The target is the epsilon subunit of DNA polymerase III from Youngiibacter, or possibly one domain of it. In bacteria, this subunit proofreads newly copied DNA.

Target sequence: METRIIKEYTVIDVETPNAKNDSICSIALLRVKEGKVVSKEYHLVDPEDYFDQFNVRLHGISKTMVKGSPSFSELWRRIGHHFNDGIIVAHNATFDLNVLAKSLRRSNLDVPDFRYVCTYRLSKAVNMGLRRHGLSYVCEYYGIGLEDHHNALCDAVACQEVFARINRSRPVTYADISVSSFSRG

Starting binder, a nanobody: QVQLQESGGGLVQPGGSLRLSCAASGSVSSIVAMGWYRQTPGNQRELVATIDSDDGKQYADSLKGRFTISRENAENTVYLQMNSLKPEDTAIYYCKYFGKDSTGRAYLYWGQGTQVTVSS

Predicted complex (target, then binder):
């Protein structure tokens, strides 16, 4: 069993334009090294799909705002390396990664075997007295500010802070990594 | 780099009005949206209003039509007209700038905040 501490990873969050959950309209990527965020990327994406008003009201990204942004496949050529060779961290990571897998298949792109750690699952494992483990609840539990919840960049920053708090009390190791291509999606 | 200058905050009696302004300056030209958020001590920032490049507006449901966002594109400035102010509107109000470049990479900037206090 691998006991090495995870020292480098990329925290992600995505927003979707509609409930099909097979496209994204934004993505944030925070590269973390030795507990420090060393880069932040935040991208608008033309999902080439309709926007439900529920989704727009939730995350604030409209069809107008993504006009002229790259398609998902164009963006993936620039950011896909984070997913091929790195460890991904996300809150409720199976949601984000399943959306990405569906988006890749919709674009006829290969889906990598994602290597990931889910802070929702980590919180359930270490915060046994906490009844709700959604990002806002875990942030409240730790006293972490959530300035613009449902914005991908804000949520990725908060997710990294949750990871860091958990990692400080219960180190996160390579044994905690899950692997999946989400082929049933 | 974008700099945001907020103004118009202050002390006002319940039922009064204030107009906040936020002017964006610096080396950015691709505005996607601008908006206002507010924060009270011990709480997370909450959305107040946003306006996009097509004058699409979004407001927090709790404001009940008391606030209006508008912009002046020639000056890269947004305004928040706040009417019928209540003590619960007391907060620090932050301007948010949402821009993007030609590759779709997006950028968020926050102002320093301006205090609004509603009390007799």
């Amino acid at each position: 069993m691998e006991t090495r501490i995870i020292k480098e990873y990329t925290v992600i969050d995505v927003e979707t334009p509609n409930a099909k959950n097979d496209s994204i309209c934004s993505i944030a990527l925070l590269r973390v090294k030795e507990g420090k965020v060393v880069s932040k990327e935040y991208h608008l994406v033309d999902p080439e799909d309709y926007f439900d008003q529920f989704n727009v009201r939730l995350h604030g990204i409209s069809k107008t705002m993504v006009k002229g942004s790259p398609s998902f496949s164009e963006l993936w050529r620039r950011i896909g390396h984070h997913f091929n060779d790195g460890i991904i961290v996300a809150h409720n990571a199976t949601f984000d990664l399943n959306v990405l897998a569906k988006s890749l298949r919709r674009s006829n792109l290969d889906v990598p075997d994602f290597r990931y750690v889910c802070t929702y699952r980590l919180s359930k494992a270490v915060n046994m007295g906490l009844r709700r483990h959604g990002l806002s609840y875990v942030c409240e539990y730790y006293g972490i500010g959530l300035e613009d919840h449902h914005n991908a960049l804000c949520d990725a920053v908060a997710c990294q802070e949750v990871f860091a708090r958990i990692n400080r009390s219960r180190p996160v190791t390579y044994a905690d990594i899950s692997v999946s291509s989400f082929s049933r999606g | 780099q974008v700099q945001l200058q907020e103004s118009g905050g202050g002390l006002v009696q319940p039922g009064g009005s204030l107009r906040l302004s936020c002017a964006a300056s610096g080396s950015v030209s691709s505005i996607v949206a601008m908006g206002w958020y507010r924060q009270t001590p011990g709480n997370q920032r909450e959305l107040v209003a946003t306006i996009d490049s097509d004058d699409g507006k979004q407001y927090a449901d709790s404001l009940k039509g008391r606030f209006t966002i508008s912009r002046e594109n020639a000056e890269n400035t947004v305004y928040l007209q706040m009417n019928s102010l209540k003590p619960e509107d007391t907060a620090i109000y932050y301007c948010k700038y949402f821009g993007k470049d030609s590759t779709g990479r997006a950028y968020l900037y926050w102002g320093q905040g301006t205090q609004v206090t509603v009390s007799s």

The site covers a target strand from Lys40 to Leu44, the helical and loop segments from Gln53 to Pro70, nearby Arg78, and a patch around Asp148. The nanobody approaches mainly through its third binding loop, CDR3. Numbering runs sequentially along each chain and follows no antibody scheme. All structures and outcomes here come from computational predictions judged at the interface, and none is measured. Each variant makes one swap in the binder's best design so far.

We begin with A33G in CDR1, where the alanine only grazes the target's Met65. Relative to the starting design, the swap strengthens the predicted association. Glycine makes no lasting contact itself, but the binder's Asp52 gains a hydrogen bond to the target's Ser62, and the binder's Gln58 bonds to Gln53 and packs against Val56. The binder's Val32 leaves the target's Leu44. Removing the methyl group may let CDR2 settle closer. A33G is carried forward.

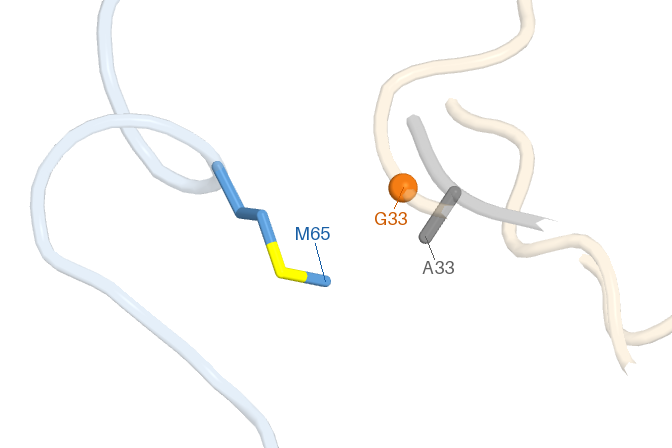
A33G beside the target's Met65, with the old side chain in gray, the new one in orange and target residues in blue. Only one of the repeated predictions is pictured each time, with dashes for its possible hydrogen bonds; the text counts only contacts that most of the models share.

F98L replaces a CDR3 phenylalanine that rests on the target's Tyr42, Leu44 and Met65. Predicted binding moves upward. Leucine keeps only Tyr42, yet new packing appears elsewhere: the binder's Tyr37, Asp52 and Leu108 meet the target's Asp148, Met65 and Leu153, respectively. A smaller hydrophobic side chain probably lets the surrounding surfaces fit together better. The best design so far now carries A33G and F98L.

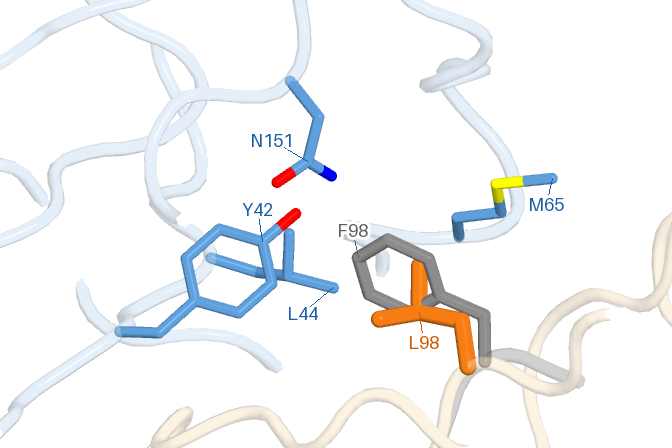
F98L with the target's Tyr42, Leu44, Met65 and Asn151.

R105L alters a CDR3 arginine that hydrogen-bonds to the backbone of the target's Lys40 and lies against Glu41 and His43. This is expected to leave affinity about the same. Leucine gives up the hydrogen bond but preserves both packing contacts, while contacts elsewhere shift, including new ones to the target's Arg57. Covering the strand may matter more here than carrying a charge. Arginine stays.

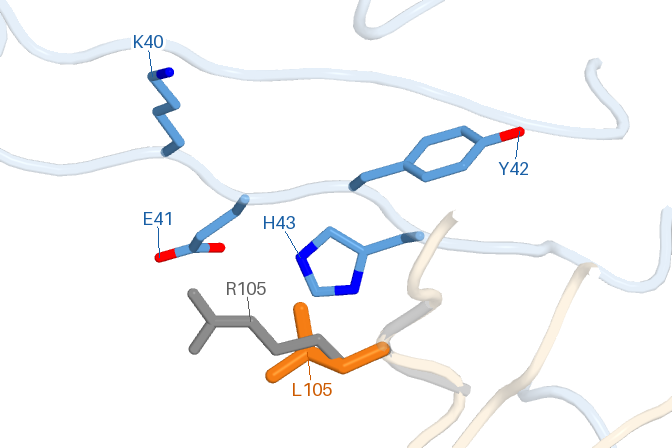
R105L along the target's Lys40, Glu41, Tyr42 and His43.

Next door, the binder's Ala106 pairs its backbone with the target's Tyr42 and packs against Tyr42 and Leu44. In the model, A106I seems to hurt binding badly. No reliable bound arrangement emerges, so there are no new contacts to read. A methyl group plausibly suits this snug spot in a way that branched isoleucine cannot. The swap is dropped.

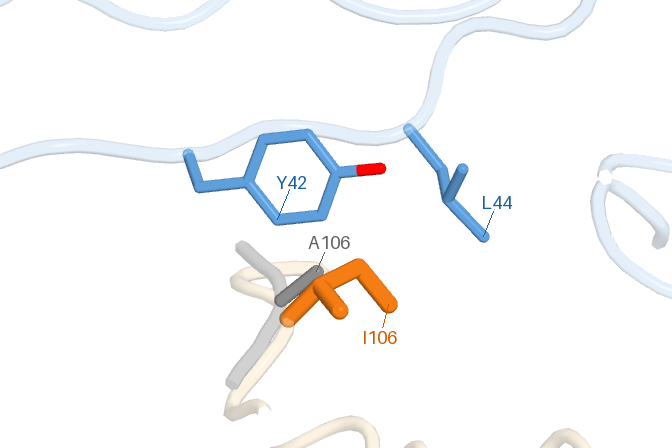
A106I near the target's Tyr42 and Leu44.

L108A shortens a CDR3 leucine that touches the target's Tyr42 and Leu153. Compared with the best design so far, the predicted association weakens. Alanine holds neither contact, and other losses include the backbone bond between the binder's Gly104 and the target's Leu44. Leucine's nonpolar reach likely helps anchor the loop, and it is retained.

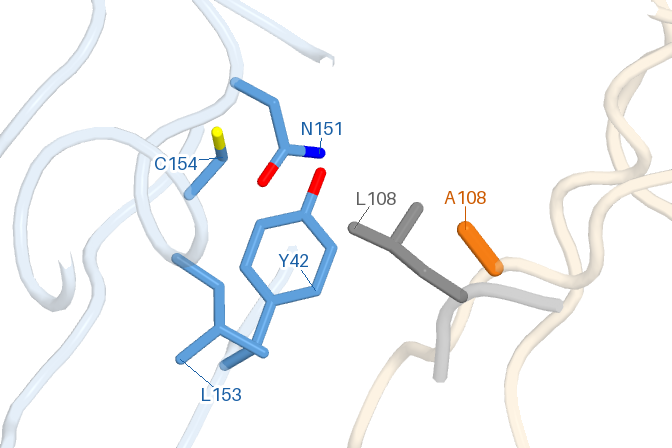
L108A with the target's Tyr42, Asn151, Leu153 and Cys154.

L108Q puts a polar side chain in place of that same leucine on the target's Tyr42 and Leu153. The direction of predicted binding is downward. Glutamine hydrogen-bonds to the target's Asn151, and the binder's Gln44 picks up the target's His149, but these apparently do not repay the lost hydrophobic packing. Leucine remains.

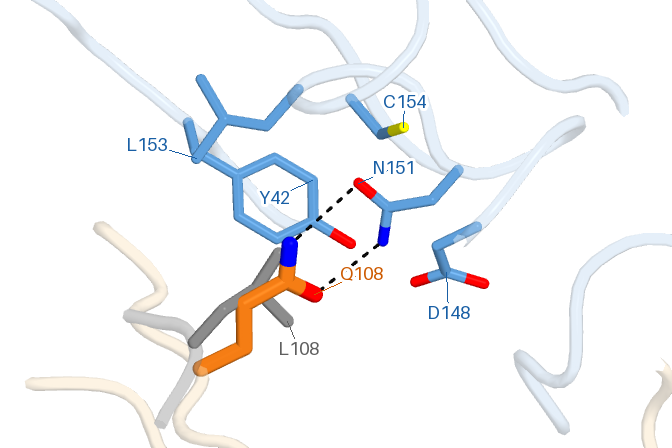
L108Q with the target's Tyr42, Asp148, Asn151, Leu153 and Cys154.

In CDR2, Q58F replaces the glutamine that bonds to the target's Gln53 and leans on Val56. Affinity is expected to stay roughly intact. Phenylalanine packs against the target's Val56 and Ser62, so added surface contact may offset the missing hydrogen bond. With no clear gain, the design keeps glutamine.

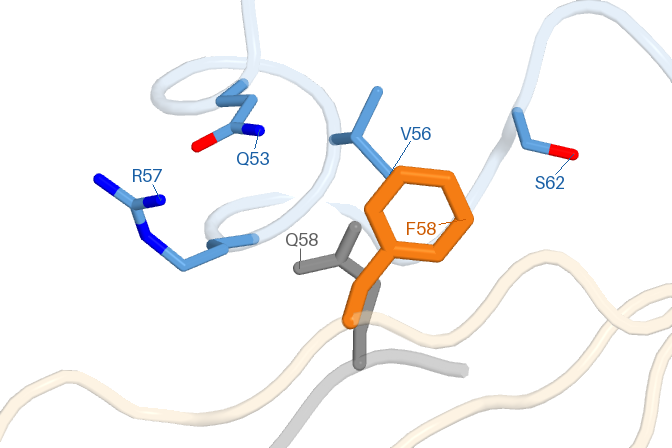
Q58F among the target's Gln53, Val56, Arg57 and Ser62.

G104P changes a CDR3 glycine whose backbone hydrogen-bonds to that of the target's Leu44. It seems to hurt modelled binding severely. Proline touches the target's Pro70 instead, and the Leu44 bond disappears, as does the bond from the binder's Arg105 to the target's Lys40. The loop may need glycine's small size or backbone freedom to lie against the strand. Glycine is kept.

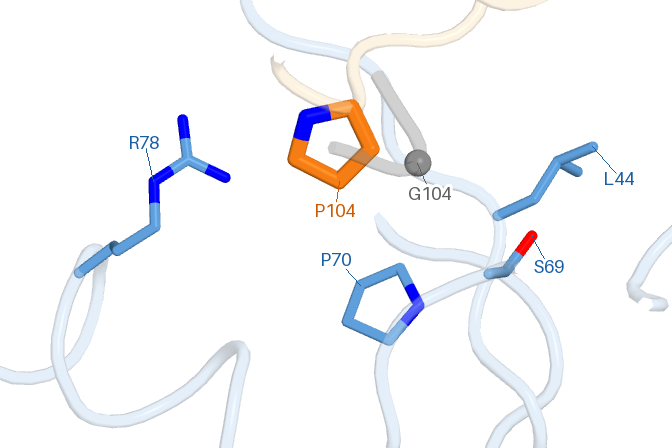
G104P with the target's Leu44, Ser69, Pro70 and Arg78.

A106S adds a hydroxyl to the alanine that sits against the target's Tyr42 and Leu44. The predicted association becomes far weaker, and the model finds no convincing way to dock the variant. Since isoleucine fares similarly, the position probably needs a side chain that is both small and nonpolar. Alanine stays.

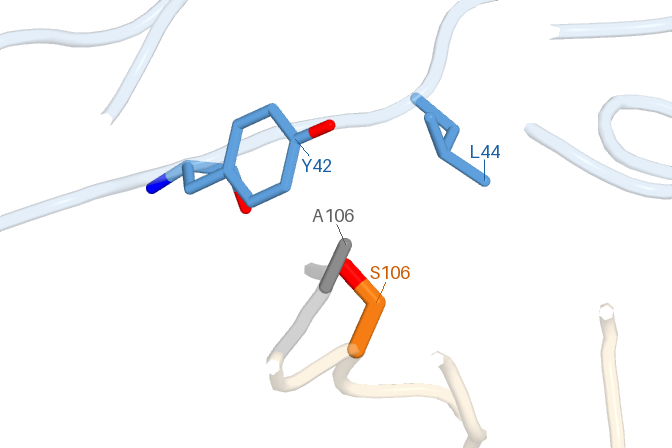
A106S laid onto the earlier design's pose, with the target's Tyr42 and Leu44.

G33E places a long acidic side chain in CDR1, where glycine has at most a fleeting contact with the target's Met65. Predicted binding goes down. Glutamate does pack against Met65, but the binder's Asp52 loses the target's Ser62 and Met65, and the binder's Asp54 loses its bond to Thr64. This fits the idea that empty space here lets CDR2 approach. The swap is set aside.

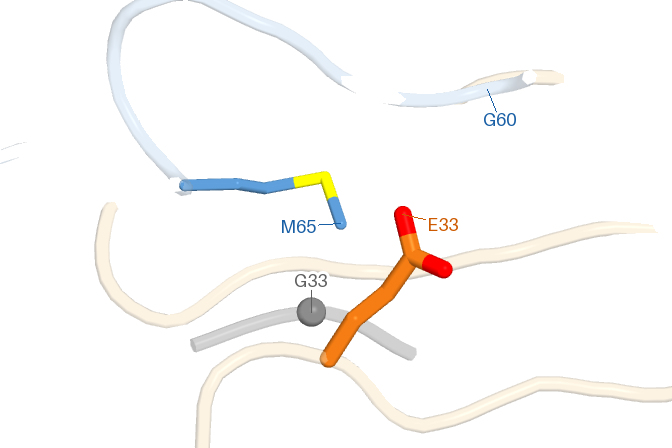
G33E with the target's Gly60 and Met65.

R105K keeps the positive charge of the arginine that contacts the target's Lys40, Glu41 and His43. The swap is expected to lower affinity. Lysine touches only His43, and the binder's Leu108 comes away from the target's Tyr42 and Leu153. Leucine at position 105 preserves the Glu41 contact without any charge, so packing across the strand looks like the more useful property. Arginine is retained.

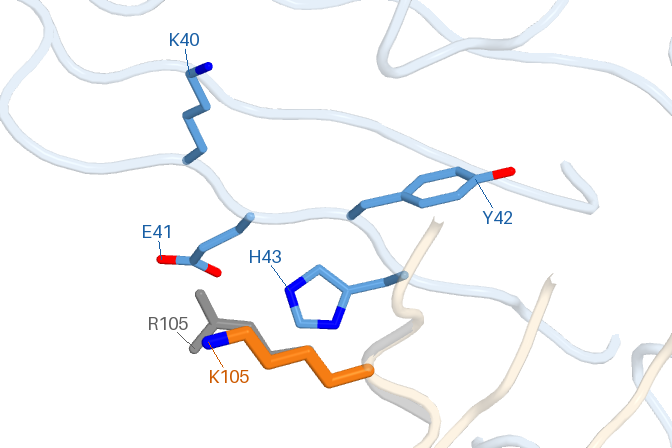
R105K along the target's Lys40, Glu41, Tyr42 and His43.

At the base of CDR3, K96Q neutralizes a lysine that forms a salt bridge with the target's Asp148. The prediction suggests serious harm to binding. Glutamine still hydrogen-bonds to Asp148, while the binder's Lys100 slips off the target's Leu44. A neutral bond is apparently a poor substitute for this pairing of opposite charges, and lysine stays.

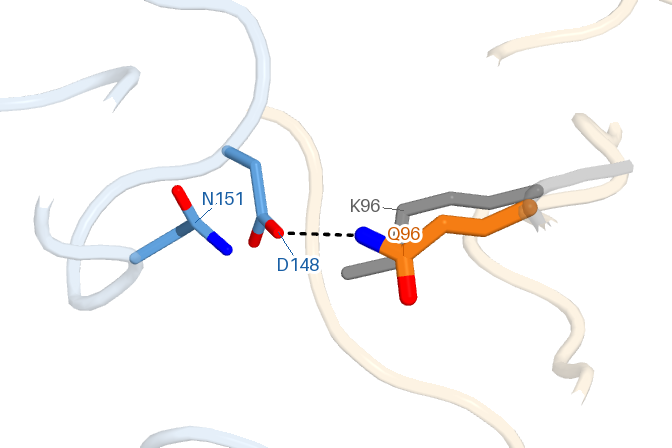
K96Q facing the target's Asp148 and Asn151.

L98G removes the binder side chain that packs against the target's Tyr42. Against the best design so far, the computed association weakens sharply, and no dependable pose is found. Glycine may leave a cavity or loosen the loop. Together with the phenylalanine comparison, this points to a medium-sized hydrophobic residue, so leucine remains.

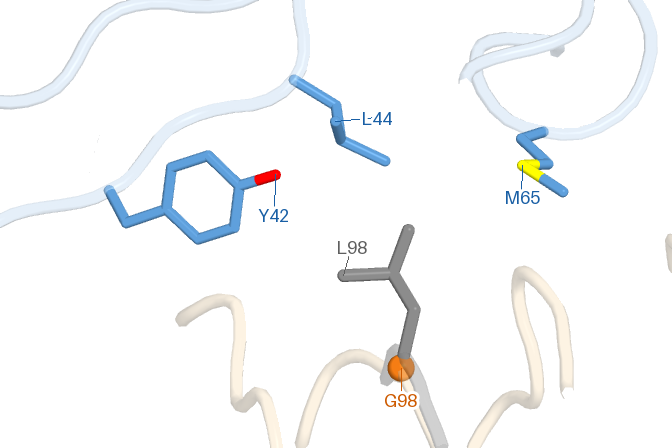
L98G laid onto the earlier design's pose, with the target's Tyr42, Leu44 and Met65.

G104A adds just a methyl group to the glycine that pairs with the target's Leu44 backbone. Predicted binding falls steeply. Like proline, alanine meets the target's Pro70 and loses the backbone bond, and the binder's Lys100 no longer bonds to the target's Met65. Alanine has the backbone NH that proline lacks, so the likelier problem is having a side chain at all. The swap is dropped.

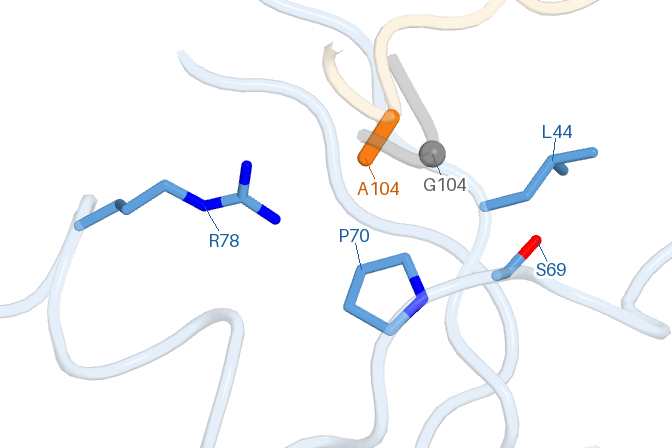
G104A with the target's Leu44, Ser69, Pro70 and Arg78.

K100R changes a CDR3 lysine that packs against the target's Leu44 and hydrogen-bonds to Ser69 and the backbones of Met65 and Lys67. Affinity is expected to remain about level. Arginine preserves all of these and adds packing on the target's Gly68 and Ser69, though some contacts elsewhere lapse. Either long, positive side chain seems able to serve this cluster of oxygen atoms. The design keeps lysine.

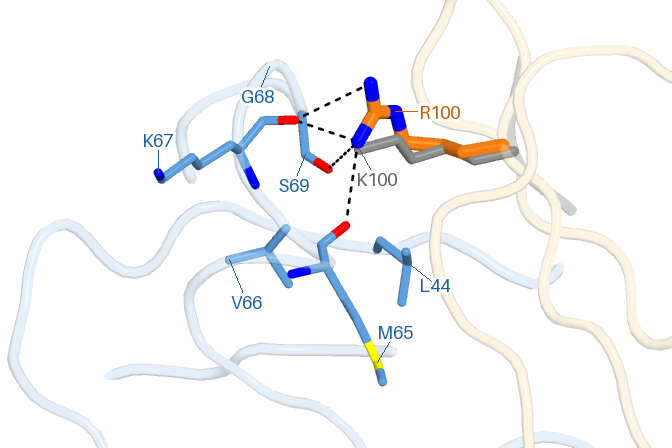
K100R with the target's Leu44 and the stretch from Met65 to Ser69.

G104S puts a small polar residue where the binder's glycine bonds to the target's Leu44. This seems very damaging to modelled binding. Serine hydrogen-bonds to the target's His43 and Arg78 and touches Pro70, but the Leu44 bond is gone. New side-chain bonds apparently cannot make up for disturbed backbone pairing, so glycine stays.

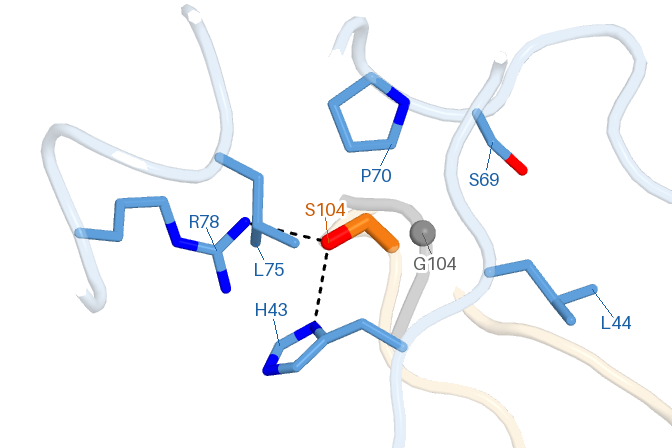
G104S with the target's His43, Leu44, Ser69, Pro70, Leu75 and Arg78.

G104L brings hydrophobic bulk to that same glycine beside the target's Leu44. The predicted association is much weaker. Leucine also lands on the target's Pro70 and forfeits the backbone bond. The binder's Arg105 gains a salt bridge to the target's Glu41, but hydrogen bonds to Gln53, Thr64 and Met65 are lost. Again a side chain seems to displace the loop, and the swap is not kept.

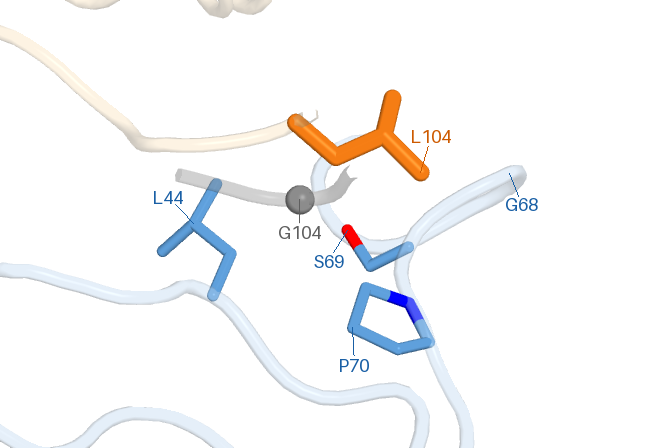
G104L with the target's Leu44, Gly68, Ser69 and Pro70.

D54Q replaces a CDR2 aspartate that packs against and hydrogen-bonds to the target's Thr64 and forms a salt bridge with Lys67. Predicted binding heads downward. Glutamine retains only the Thr64 packing, and the binder's Gln58 loses its bond to the target's Gln53. The short, negative side chain probably suits this hydroxyl and positive charge better. Aspartate remains.

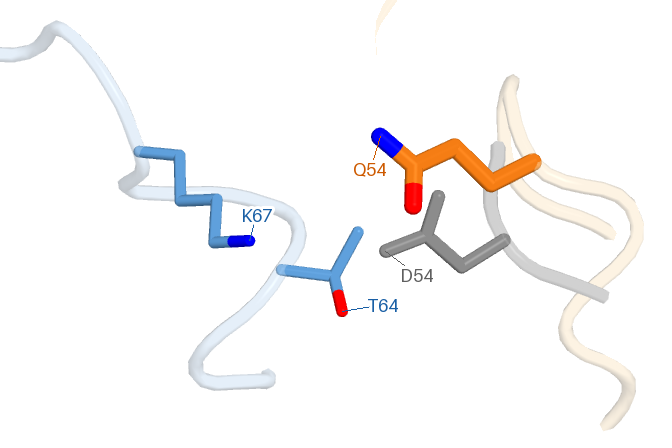
D54Q beside the target's Thr64 and Lys67.

The best design overall carries A33G and F98L. Its predicted binding is far better than that of the start, although the modelled interface is only moderately confident.

Final sequence: QVQLQESGGGLVQPGGSLRLSCAASGSVSSIVGMGWYRQTPGNQRELVATIDSDDGKQYADSLKGRFTISRENAENTVYLQMNSLKPEDTAIYYCKYLGKDSTGRAYLYWGQGTQVTVSS

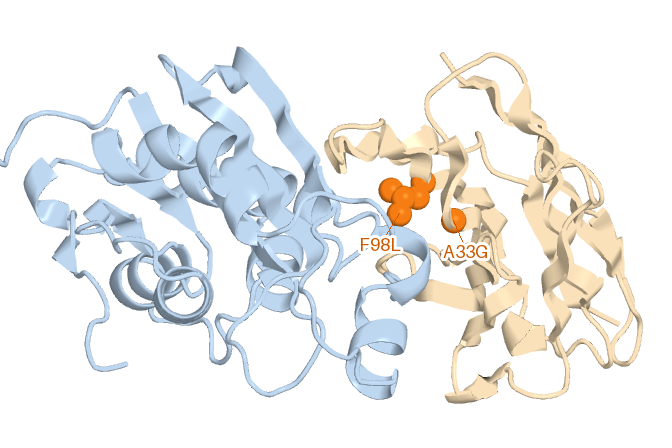
The whole final complex, with the target in pale blue, the binder in pale orange and the side chains that differ from the start as orange spheres.

For this target, the predictions favor a CDR3 that pairs closely with the strand bearing Tyr42 and Leu44. That calls for glycine at binder position 104 and alanine at 106, with leucines at 98 and 108 supplying hydrophobic packing. They also favor complementary charges, with the binder's Lys96 against the target's Asp148 and the binder's Asp54 against the target's Lys67. Glycine at binder position 33 appears to leave room for CDR2 to engage.

There is some latitude in the binder at position 100 (lysine or arginine), 105 (arginine or leucine, though lysine does worse) and 58 (glutamine or phenylalanine). The predictions argue against any side chain at 104, a larger or polar one at 106, too much or too little bulk at 98, a short or polar residue at 108, glutamate at 33, and neutralizing either 54 or 96.